# Editing a minibinder against a Brevibacillus RHS repeat protein

The target is an RHS repeat protein from Brevibacillus, possibly a single domain of it.

Target sequence: MDKPFLSNNKAWTEQNQYNGFGNLVETTVNQSASTFGYDKLDRIRKETTPTREQTYTYDERGNRQSILTAKSPTIADSSYTYDALNRLKTYAKNGKESIYTYYSGELRASKEIDGKTTHYVYLNGNVIEELDDENNLQARNIWGNELLYRDDVKGEKQGYYYTNAHGDIVEIKDKAGQTLNKYEYDLWGNVESKQETMSNPSCMRVRCMMKNRA

Starting binder sequence: GTIDLDEFSDDDLRDYLSSIKKNIVGSKIEYYEDGDDIQYNITLTDKDGNEIPLVAKSRESYRIYRSIFRPR

This is the structural model for those sequences.
Amino acid sequence: MDKPFLSNNKAWTEQNQYNGFGNLVETTVNQSASTFGYDKLDRIRKETTPTREQTYTYDERGNRQSILTAKSPTIADSSYTYDALNRLKTYAKNGKESIYTYYSGELRASKEIDGKTTHYVYLNGNVIEELDDENNLQARNIWGNELLYRDDVKGEKQGYYYTNAHGDIVEIKDKAGQTLNKYEYDLWGNVESKQETMSNPSCMRVRCMMKNRA
Amino acid sequence: GTIDLDEFSDDDLRDYLSSIKKNIVGSKIEYYEDGDDIQYNITLTDKDGNEIPLVAKSRESYRIYRSIFRPR
């Protein structure tokens, strides 16, 4: 059998250009071009896609202070503040503000939104339980190398996690094998589409918190 | 000839790609899929304008390529 080259209609193309520091300055996926601008410290300052423009600002200590979005009707600006140890203290977007506290070091102790606080319990840098202000269990997680299973007690859902080779979650299924959540990612690793029946918080391990992600 | 990324061990592939990365100013990737068969045709362009053709026929070797030549 001779199949030296695939000729099916499931094709795409990508072209990239890099500056002299190795940073991506332009990418074109099929016919959709995006450009990227950097400051003198090689930090992303501007991203322009066919559907939006985003500008990044930084505080005096080098922390990302804001992401300002133009030319999109649906994407709100976001802003960030940091404590004296450069750990994310507040995150604001869409008129909502998240407030974070920390144990000593990088482990987030709590997250407050709309006056309701979630308290985190850890094993080996991974969130294993979420509690409310009355110490009632809100969720429990079981970890291997990646998250394997979550019992969302508050939402009355139990989910098994499936990841791709990069460790990105692609699907969450119930014990009967029915899909609860499904995620698709672009070539940059951003969520391109999602379907969510079960709550799936974005930042539940120390590595995420060390990057000051919400 | 075209360099087949699937012929490397994972560590050798990372070493090879890392060794050439500093000289690369552009890339073109053409992805093809036919049933379960996939292919990534990768053409790198160096600082002198020379093209380096690579091919990956598995998602595993392509993911290693992507880990070195991240688009963002």
């Amino acid at each position: 059998m001779d199949k030296p080259f695939l000729s099916n209609n499931k094709a795409w193309t990508e072209q990239n250009q890099y500056n002299g520091f190795g940073n991506l300055v332009e990418t074109t996926v099929n016919q959709s071009a995006s450009t990227f601008g950097y400051d003198k410290l090689d930090r992303i300052r501007k991203e322009t896609t066919p559907t939006r423009e985003q500008t990044y600002t930084y505080d005096e200590r080098g922390n990302r202070q804001s992401i300002l979005t133009a030319k999109s009707p649906t994407i709100a600006d976001s802003s960030y503040t940091y404590d004296a140890l450069n750990r994310l203290k507040t995150y604001a977007k869409n008129g909502k503000e998240s407030i974070y506290t920390y144990y000593s070091g990088e482990l987030r102790a709590s997250k407050e939104i709309d006056g309701k606080t979630t308290h985190y319990v850890y094993l080996n840098g991974n969130v294993i339980e979420e509690l409310d202000d009355e110490n009632n269990l809100q969720a429990r997680n079981i970890w291997g190398n990646e998250l394997l299973y979550r019992d969302d007690v508050k939402g009355e859902k139990q989910g098994y996690y499936y990841t791709n080779a990069h460790g990105d979650i692609v699907e969450i299924k119930d014990k009967a094998g029915q899909t609860l959540n499904k995620y698709e990612y672009d070539l940059w690793g951003n969520v391109e589409s999602k379907q969510e029946t079960m709550s799936n918080p974005s930042c539940m391990r120390v590595r995420c918190m060390m990057k000051n992600r919400a | 000839g075209t360099i087949d990324l699937d012929e490397f061990s994972d560590d050798d592939l990372r070493d090879y790609l890392s060794s050439i990365k500093k000289n690369i100013v552009g890339s073109k990737i053409e992805y093809y899929e036919d049933g379960d068969d996939i292919q990534y045709n990768i053409t790198l362009t160096d600082k002198d304008g020379n093209e380096i053709p690579l091919v990956a026929k598995s998602r595993e070797s392509y993911r290693i390529y992507r880990s070195i030549f991240r688009p963002r």

Every structure here is a computed model of binder and target, and every binding outcome is a prediction, not a measurement.

## 1. Tyrosine 31 to isoleucine

For predicted binding, is the tyrosine 31 to isoleucine mutant an upgrade or a downgrade?

Prediction: A large upgrade. In the binder's first strand, Tyr31 lies against the target's Ala11 and Trp12 and pairs backbones with Trp12. Ile31 keeps Trp12, extends the backbone pairing to Ala11 and reaches the target's Leu187 and Trp188. A compact, branched side chain probably suits both the strand and this hydrophobic patch. The binder also shifts, trading some contacts for new ones, including a hydrogen bond from its Ser27 to the target's Tyr18. This mutant becomes the baseline.

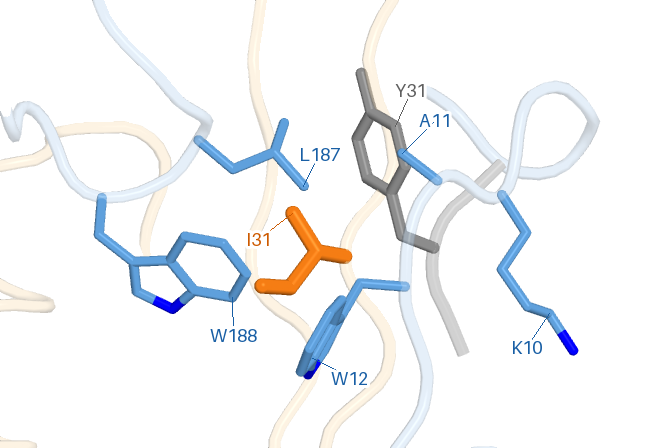
Tyrosine 31 to isoleucine, with the old side chain in gray, the new one in orange and the target's Lys10, Ala11, Trp12, Leu187 and Trp188 in blue. Here and below, any dashes link polar atoms that lie close in one sampled model; only those that persist from model to model count as bonds in the text.

## 2. Arginine 59 to phenylalanine

If we swap arginine 59 to phenylalanine, does the modelled binder hold on any differently?

Prediction: Yes, it loses much of its hold. From the binder's second helix, Arg59 forms a salt bridge with the target's Asp168, hydrogen-bonds to the Asp186 backbone and rests against His166 and Gly189. Phe59 only grazes the target's His166 and Leu187. This site seems to need a long, positively charged donor. The baseline stays.

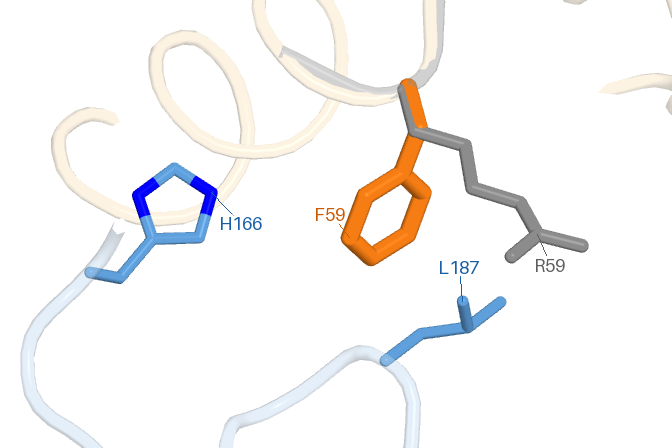
Arginine 59 to phenylalanine near the target's His166 and Leu187, with the old binder overlaid on the new pose.

## 3. Glutamine 39 to methionine

Is glutamine 39 to methionine predicted to help or harm binding?

Prediction: It harms, severely. Gln39, in the binder's second strand, sits against the target's Phe5 and Leu6 and hydrogen-bonds to the Leu6 backbone. Met39 makes no lasting contact, and the binder shifts. Although the neighbors are hydrophobic, the amide's bond to the backbone may be what secures this side chain. We keep Gln39.

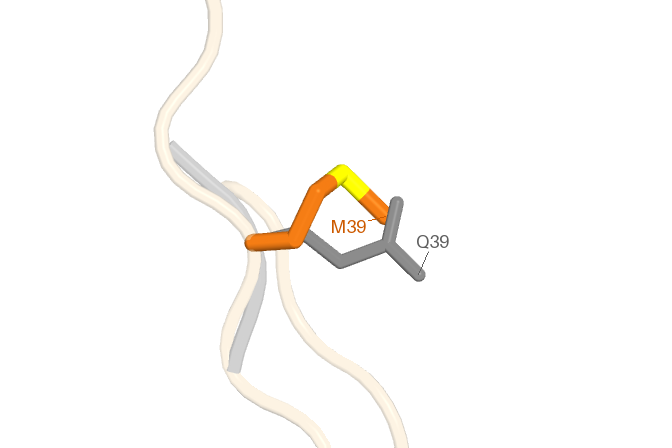
Glutamine 39 to methionine, with the old binder overlaid on the new pose and no target residue near enough to draw.

## 4. Tyrosine 32 to phenylalanine

Is tyrosine 32 to phenylalanine expected to enhance or reduce affinity?

Prediction: Neither. At this first-strand position, either ring lies against the target's Leu6, Ser7 and Lys10. The hydroxyl appears dispensable as long as the ring remains. The baseline retains Tyr32.

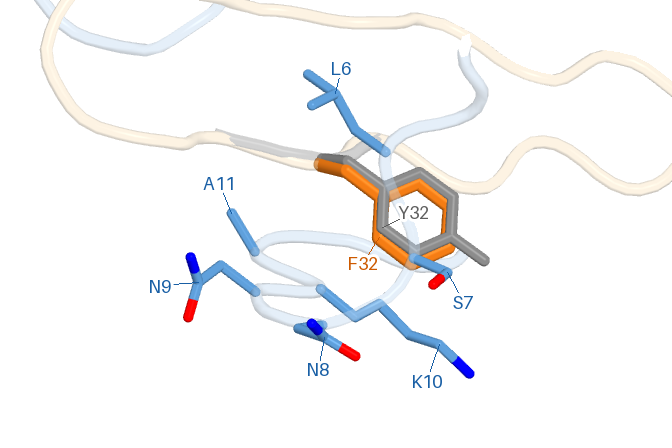
Tyrosine 32 to phenylalanine beside the target's Leu6 through Ala11.

## 5. Glycine 26 to histidine

Does glycine 26 to histidine upgrade or downgrade predicted binding?

Prediction: An upgrade. Gly26, in the first strand, only brushes the target's Asn16, Gln17 and Tyr18. His26 leans on the target's Gln15 and hydrogen-bonds to it, while the binder's Ile38 picks up the target's His166. The likely benefit is a polar ring that reaches a partner glycine cannot. The new baseline carries His26 and Ile31.

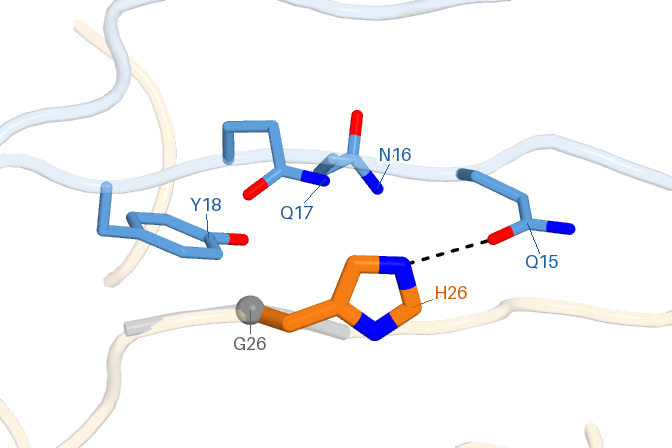
Glycine 26 to histidine alongside the target's Gln15, Asn16, Gln17 and Tyr18.

## 6. Arginine 63 to glutamine

With arginine 63 changed to glutamine, does the binder's predicted grip change?

Prediction: Yes, it weakens greatly. Arg63, in the second helix, hardly meets the target's Trp188 and Gly189, whereas Gln63 gains a hydrogen bond to the Trp188 backbone. That local gain does not explain the result. The binder's Arg59 does lose its bond to the target's Asp186 backbone, so the damage may be indirect. We keep Arg63.

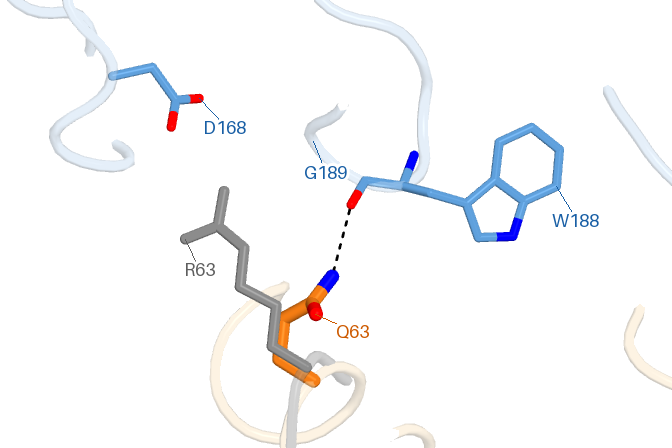
Arginine 63 to glutamine near the target's Asp168, Trp188 and Gly189.

## 7. Lysine 57 to glycine

Does lysine 57 to glycine help or harm modelled binding?

Prediction: It harms. From a binder loop, Lys57 lies along the target's Lys3 and Phe5 and hydrogen-bonds with Lys3 and Pro4. Gly57 scarcely reaches Lys3, and the binder's Gln39 loses its bond to the target's Leu6. Removing the side chain probably leaves this end of the target less supported. The baseline is unchanged.

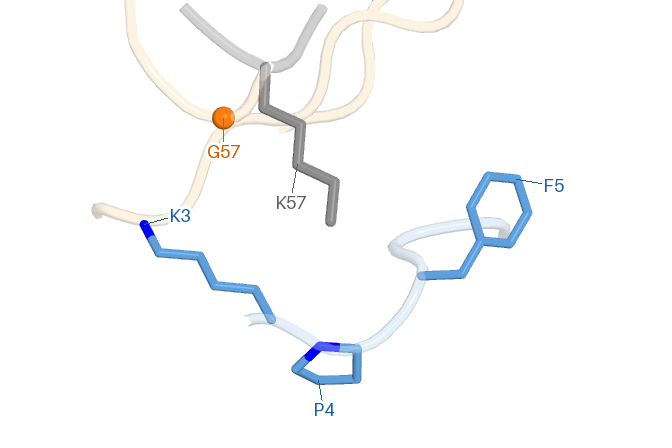
Lysine 57 to glycine beside the target's Lys3, Pro4 and Phe5.

## 8. Serine 27 to alanine

Should we expect serine 27 to alanine to raise or lower affinity?

Prediction: To lower it sharply. Ser27, in the first strand, pairs backbones with the target's Asn16, makes further hydrogen bonds to Asn16 and Tyr18, and nestles against Tyr18. Ala27 keeps only the backbone pairing. A well-placed hydroxyl seems important here, and Ser27 stays.

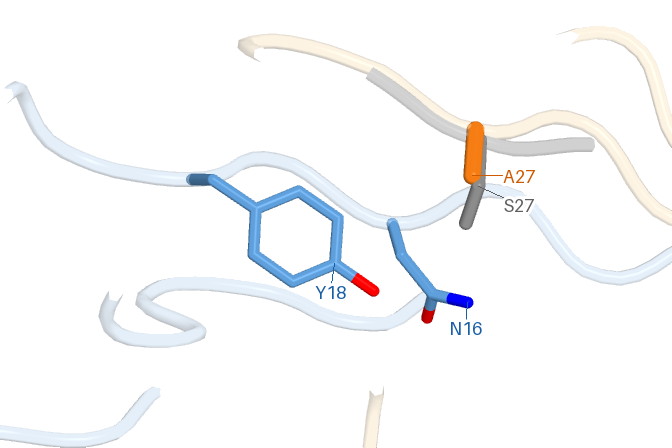
Serine 27 to alanine next to the target's Asn16 and Tyr18.

## 9. Serine 27 to threonine

Is the serine 27 to threonine mutant a predicted upgrade or downgrade for binding?

Prediction: A large downgrade. Thr27 preserves serine's bonds to the target's Asn16 but loses Tyr18, as does the binder's Ile24. A hydroxyl alone is therefore not enough, and the added methyl may prevent a close fit. Both edits at this position give up Tyr18, which points to that contact as the sensitive one. We keep serine.

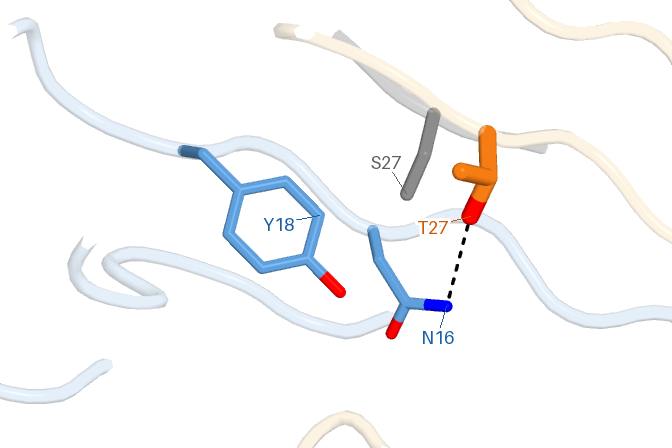
Serine 27 to threonine next to the target's Asn16 and Tyr18.

## 10. Aspartate 37 to asparagine

If we swap aspartate 37 to asparagine, does the modelled hold differ?

Prediction: Not really. Asp37, in the second strand, rests against the target's Pro4, and Asn37 touches Leu6 as well. Neither the negative charge nor the added contact appears to matter much. The baseline retains Asp37.

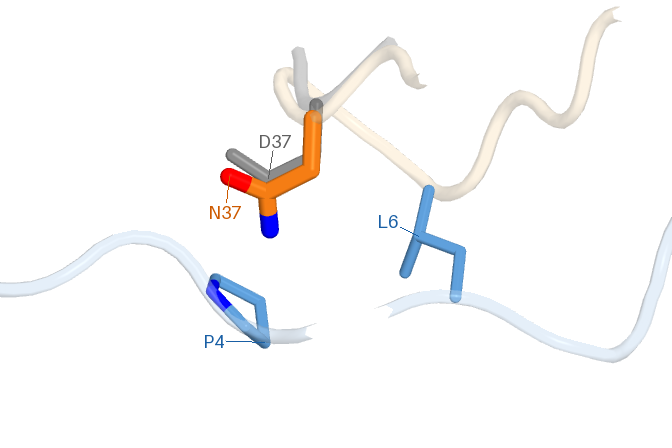
Aspartate 37 to asparagine near the target's Pro4 and Leu6.

## 11. Lysine 57 to leucine

Is lysine 57 to leucine predicted to help or harm binding?

Prediction: Neither, really. Leu57 gives up lysine's hydrogen bonds and its contact with the target's Phe5, yet still sits against Lys3. Set beside the glycine mutant, this suggests that the loop position needs some bulk more than it needs charge. Lys57 stays.

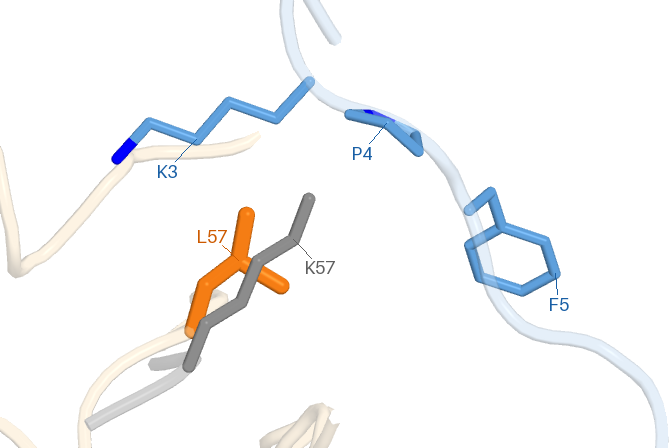
Lysine 57 to leucine beside the target's Lys3, Pro4 and Phe5.

## 12. Tyrosine 32 to glutamate

Is tyrosine 32 to glutamate expected to enhance or reduce affinity?

Prediction: To reduce it greatly. Tyr32 covers the target's Leu6, Ser7, Asn8 and Lys10, while Glu32 finds no stable partner, even with that lysine available. The binder's Glu30 loses its salt bridge to Lys10, and its Ile31 and Glu33 lose backbone bonds to the target's Ala11 and Asn9. Since phenylalanine is tolerated, a broad ring probably steadies this stretch. We keep Tyr32.

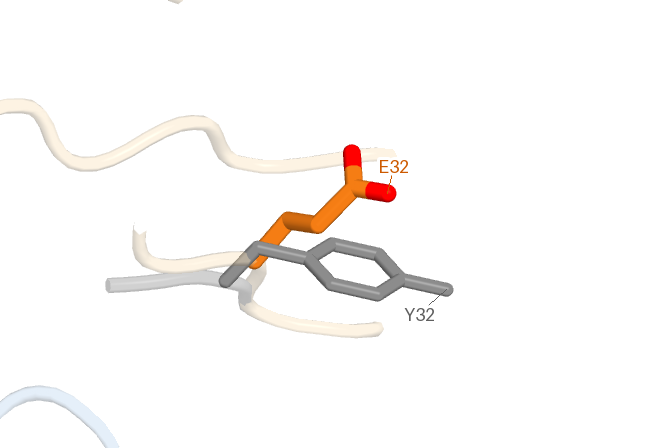
Tyrosine 32 to glutamate, with the old binder overlaid on the new pose and no target residue within drawing range.

## 13. Aspartate 36 to glutamate

For predicted binding, is aspartate 36 to glutamate a step up or down?

Prediction: A sideways move. Asp36, in the loop between the binder's first and second strands, bonds through its backbone to the target's His166. Glu36 preserves this and adds a hydrogen bond to the target's Ala165 backbone, with no clear benefit. The shared backbone bond may explain why either residue serves. The baseline stands.

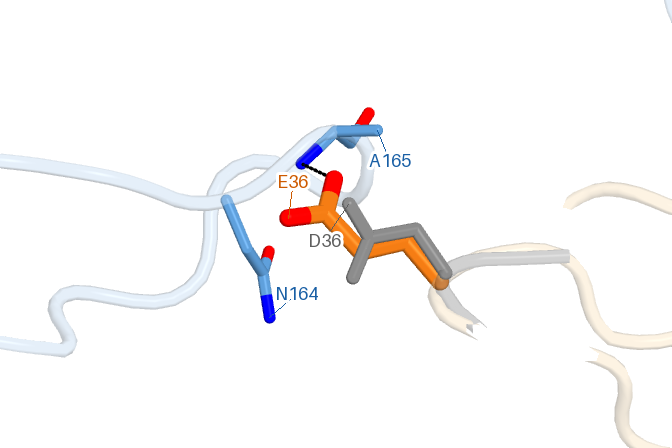
Aspartate 36 to glutamate near the target's Asn164 and Ala165.

## 14. Glutamine 39 to leucine

With glutamine 39 changed to leucine, is the binder predicted to hold on differently?

Prediction: Yes, it holds less well. Leu39 merely skims the target's Pro4, giving up glutamine's contacts with Phe5 and Leu6 and its hydrogen bond to the Leu6 backbone. Like methionine, leucine cannot replace that bond, which strengthens the case for a polar amide here. Gln39 stays.

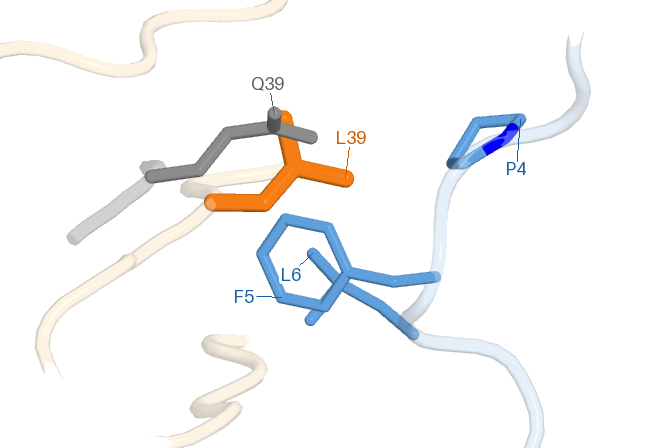
Glutamine 39 to leucine beside the target's Pro4, Phe5 and Leu6.

## 15. Arginine 59 to threonine

Does arginine 59 to threonine help or harm predicted binding?

Prediction: It harms, severely. Thr59 has no persistent contact with the target, so arginine's salt bridge to Asp168 and bond to the Asp186 backbone disappear. Neither a large ring nor a small polar group substitutes, suggesting a need for arginine's reach and charge, though these mutants cannot separate the two. We keep Arg59.

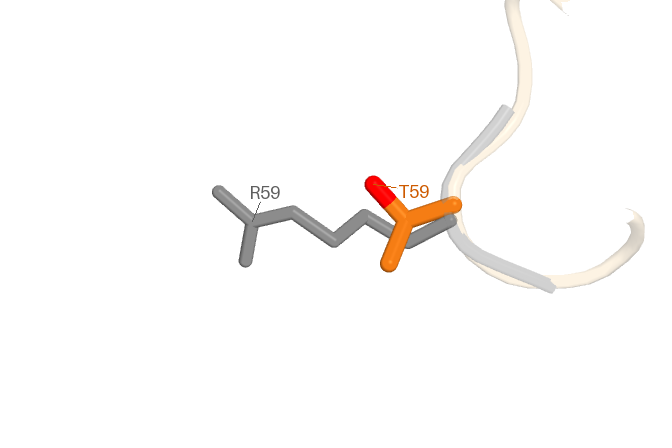
Arginine 59 to threonine, with the old binder overlaid on the new pose and no target residue close enough to show.

## 16. Histidine 26 to serine

Should we expect histidine 26 to serine to raise or lower affinity?

Prediction: To lower it sharply. Ser26 loses histidine's hold on the target's Gln15 and, like the original glycine, only brushes Asn16, Gln17 and Tyr18. The neighboring Ser27 also loses its bond to the target's Tyr18. Serine is polar but probably too short. His26 remains.

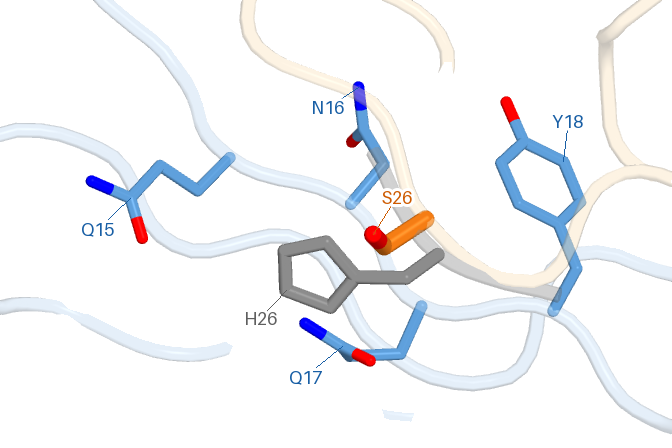
Histidine 26 to serine alongside the target's Gln15, Asn16, Gln17 and Tyr18.

## 17. Tyrosine 40 to phenylalanine

Is the tyrosine 40 to phenylalanine mutant a predicted upgrade or downgrade for binding?

Prediction: A large downgrade. Tyr40, in the second strand, hydrogen-bonds to the backbone of the target's Leu187. Phe40 rests against Leu187 but cannot make that bond, and the binder's Glu33 loses contact with the same residue. The hydroxyl appears to be an anchor here, although the same edit makes little difference at position 32. We keep Tyr40.

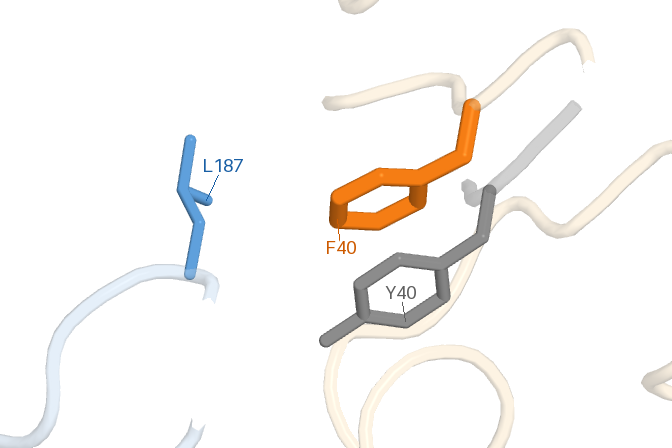
Tyrosine 40 to phenylalanine beside the target's Leu187.

## What this target wants from a binder

The best design carries tyrosine 31 to isoleucine and glycine 26 to histidine. It is predicted to bind far better than the start, and its interface is modelled with confidence.

Final binder sequence: GTIDLDEFSDDDLRDYLSSIKKNIVHSKIEIYEDGDDIQYNITLTDKDGNEIPLVAKSRESYRIYRSIFRPR

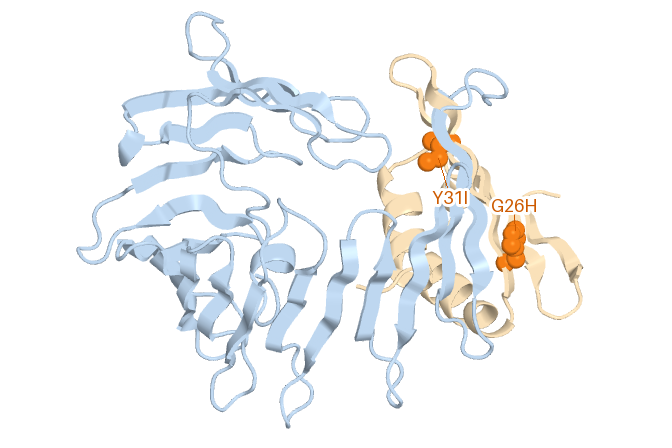
The whole final complex, with the target in pale blue, the binder in pale orange and the side chains that differ from the start as orange spheres.

The predictions favor a binder whose first strand pairs with the target's backbone between Asn9 and Tyr18. Along that strand, they favor histidine at 26 to reach the target's Gln15, serine at 27 for Asn16 and Tyr18, isoleucine at 31 for Trp12, Leu187 and Trp188, and an aromatic ring at 32 over the loop from Leu6 to Lys10.

Elsewhere, they favor specific polar anchors: the binder's Gln39 and Tyr40 bond to the target's backbone at Leu6 and Leu187, respectively, and its Arg59 engages Asp168 and Asp186. Arg63 is worth keeping, though its contacts do not show why. Binder positions 36 and 37 tolerate the conservative edits tried, and position 57 accepts lysine or leucine.

The models argue against stripping the polar groups from 39, 40 or 59, using very small residues at 26 or 57, putting glutamate at 32, or making even modest changes to Ser27. An extra hydrogen bond does not by itself improve predicted binding, as the edits at 36 and 63 show, so each new contact is best judged by what happens across the whole interface.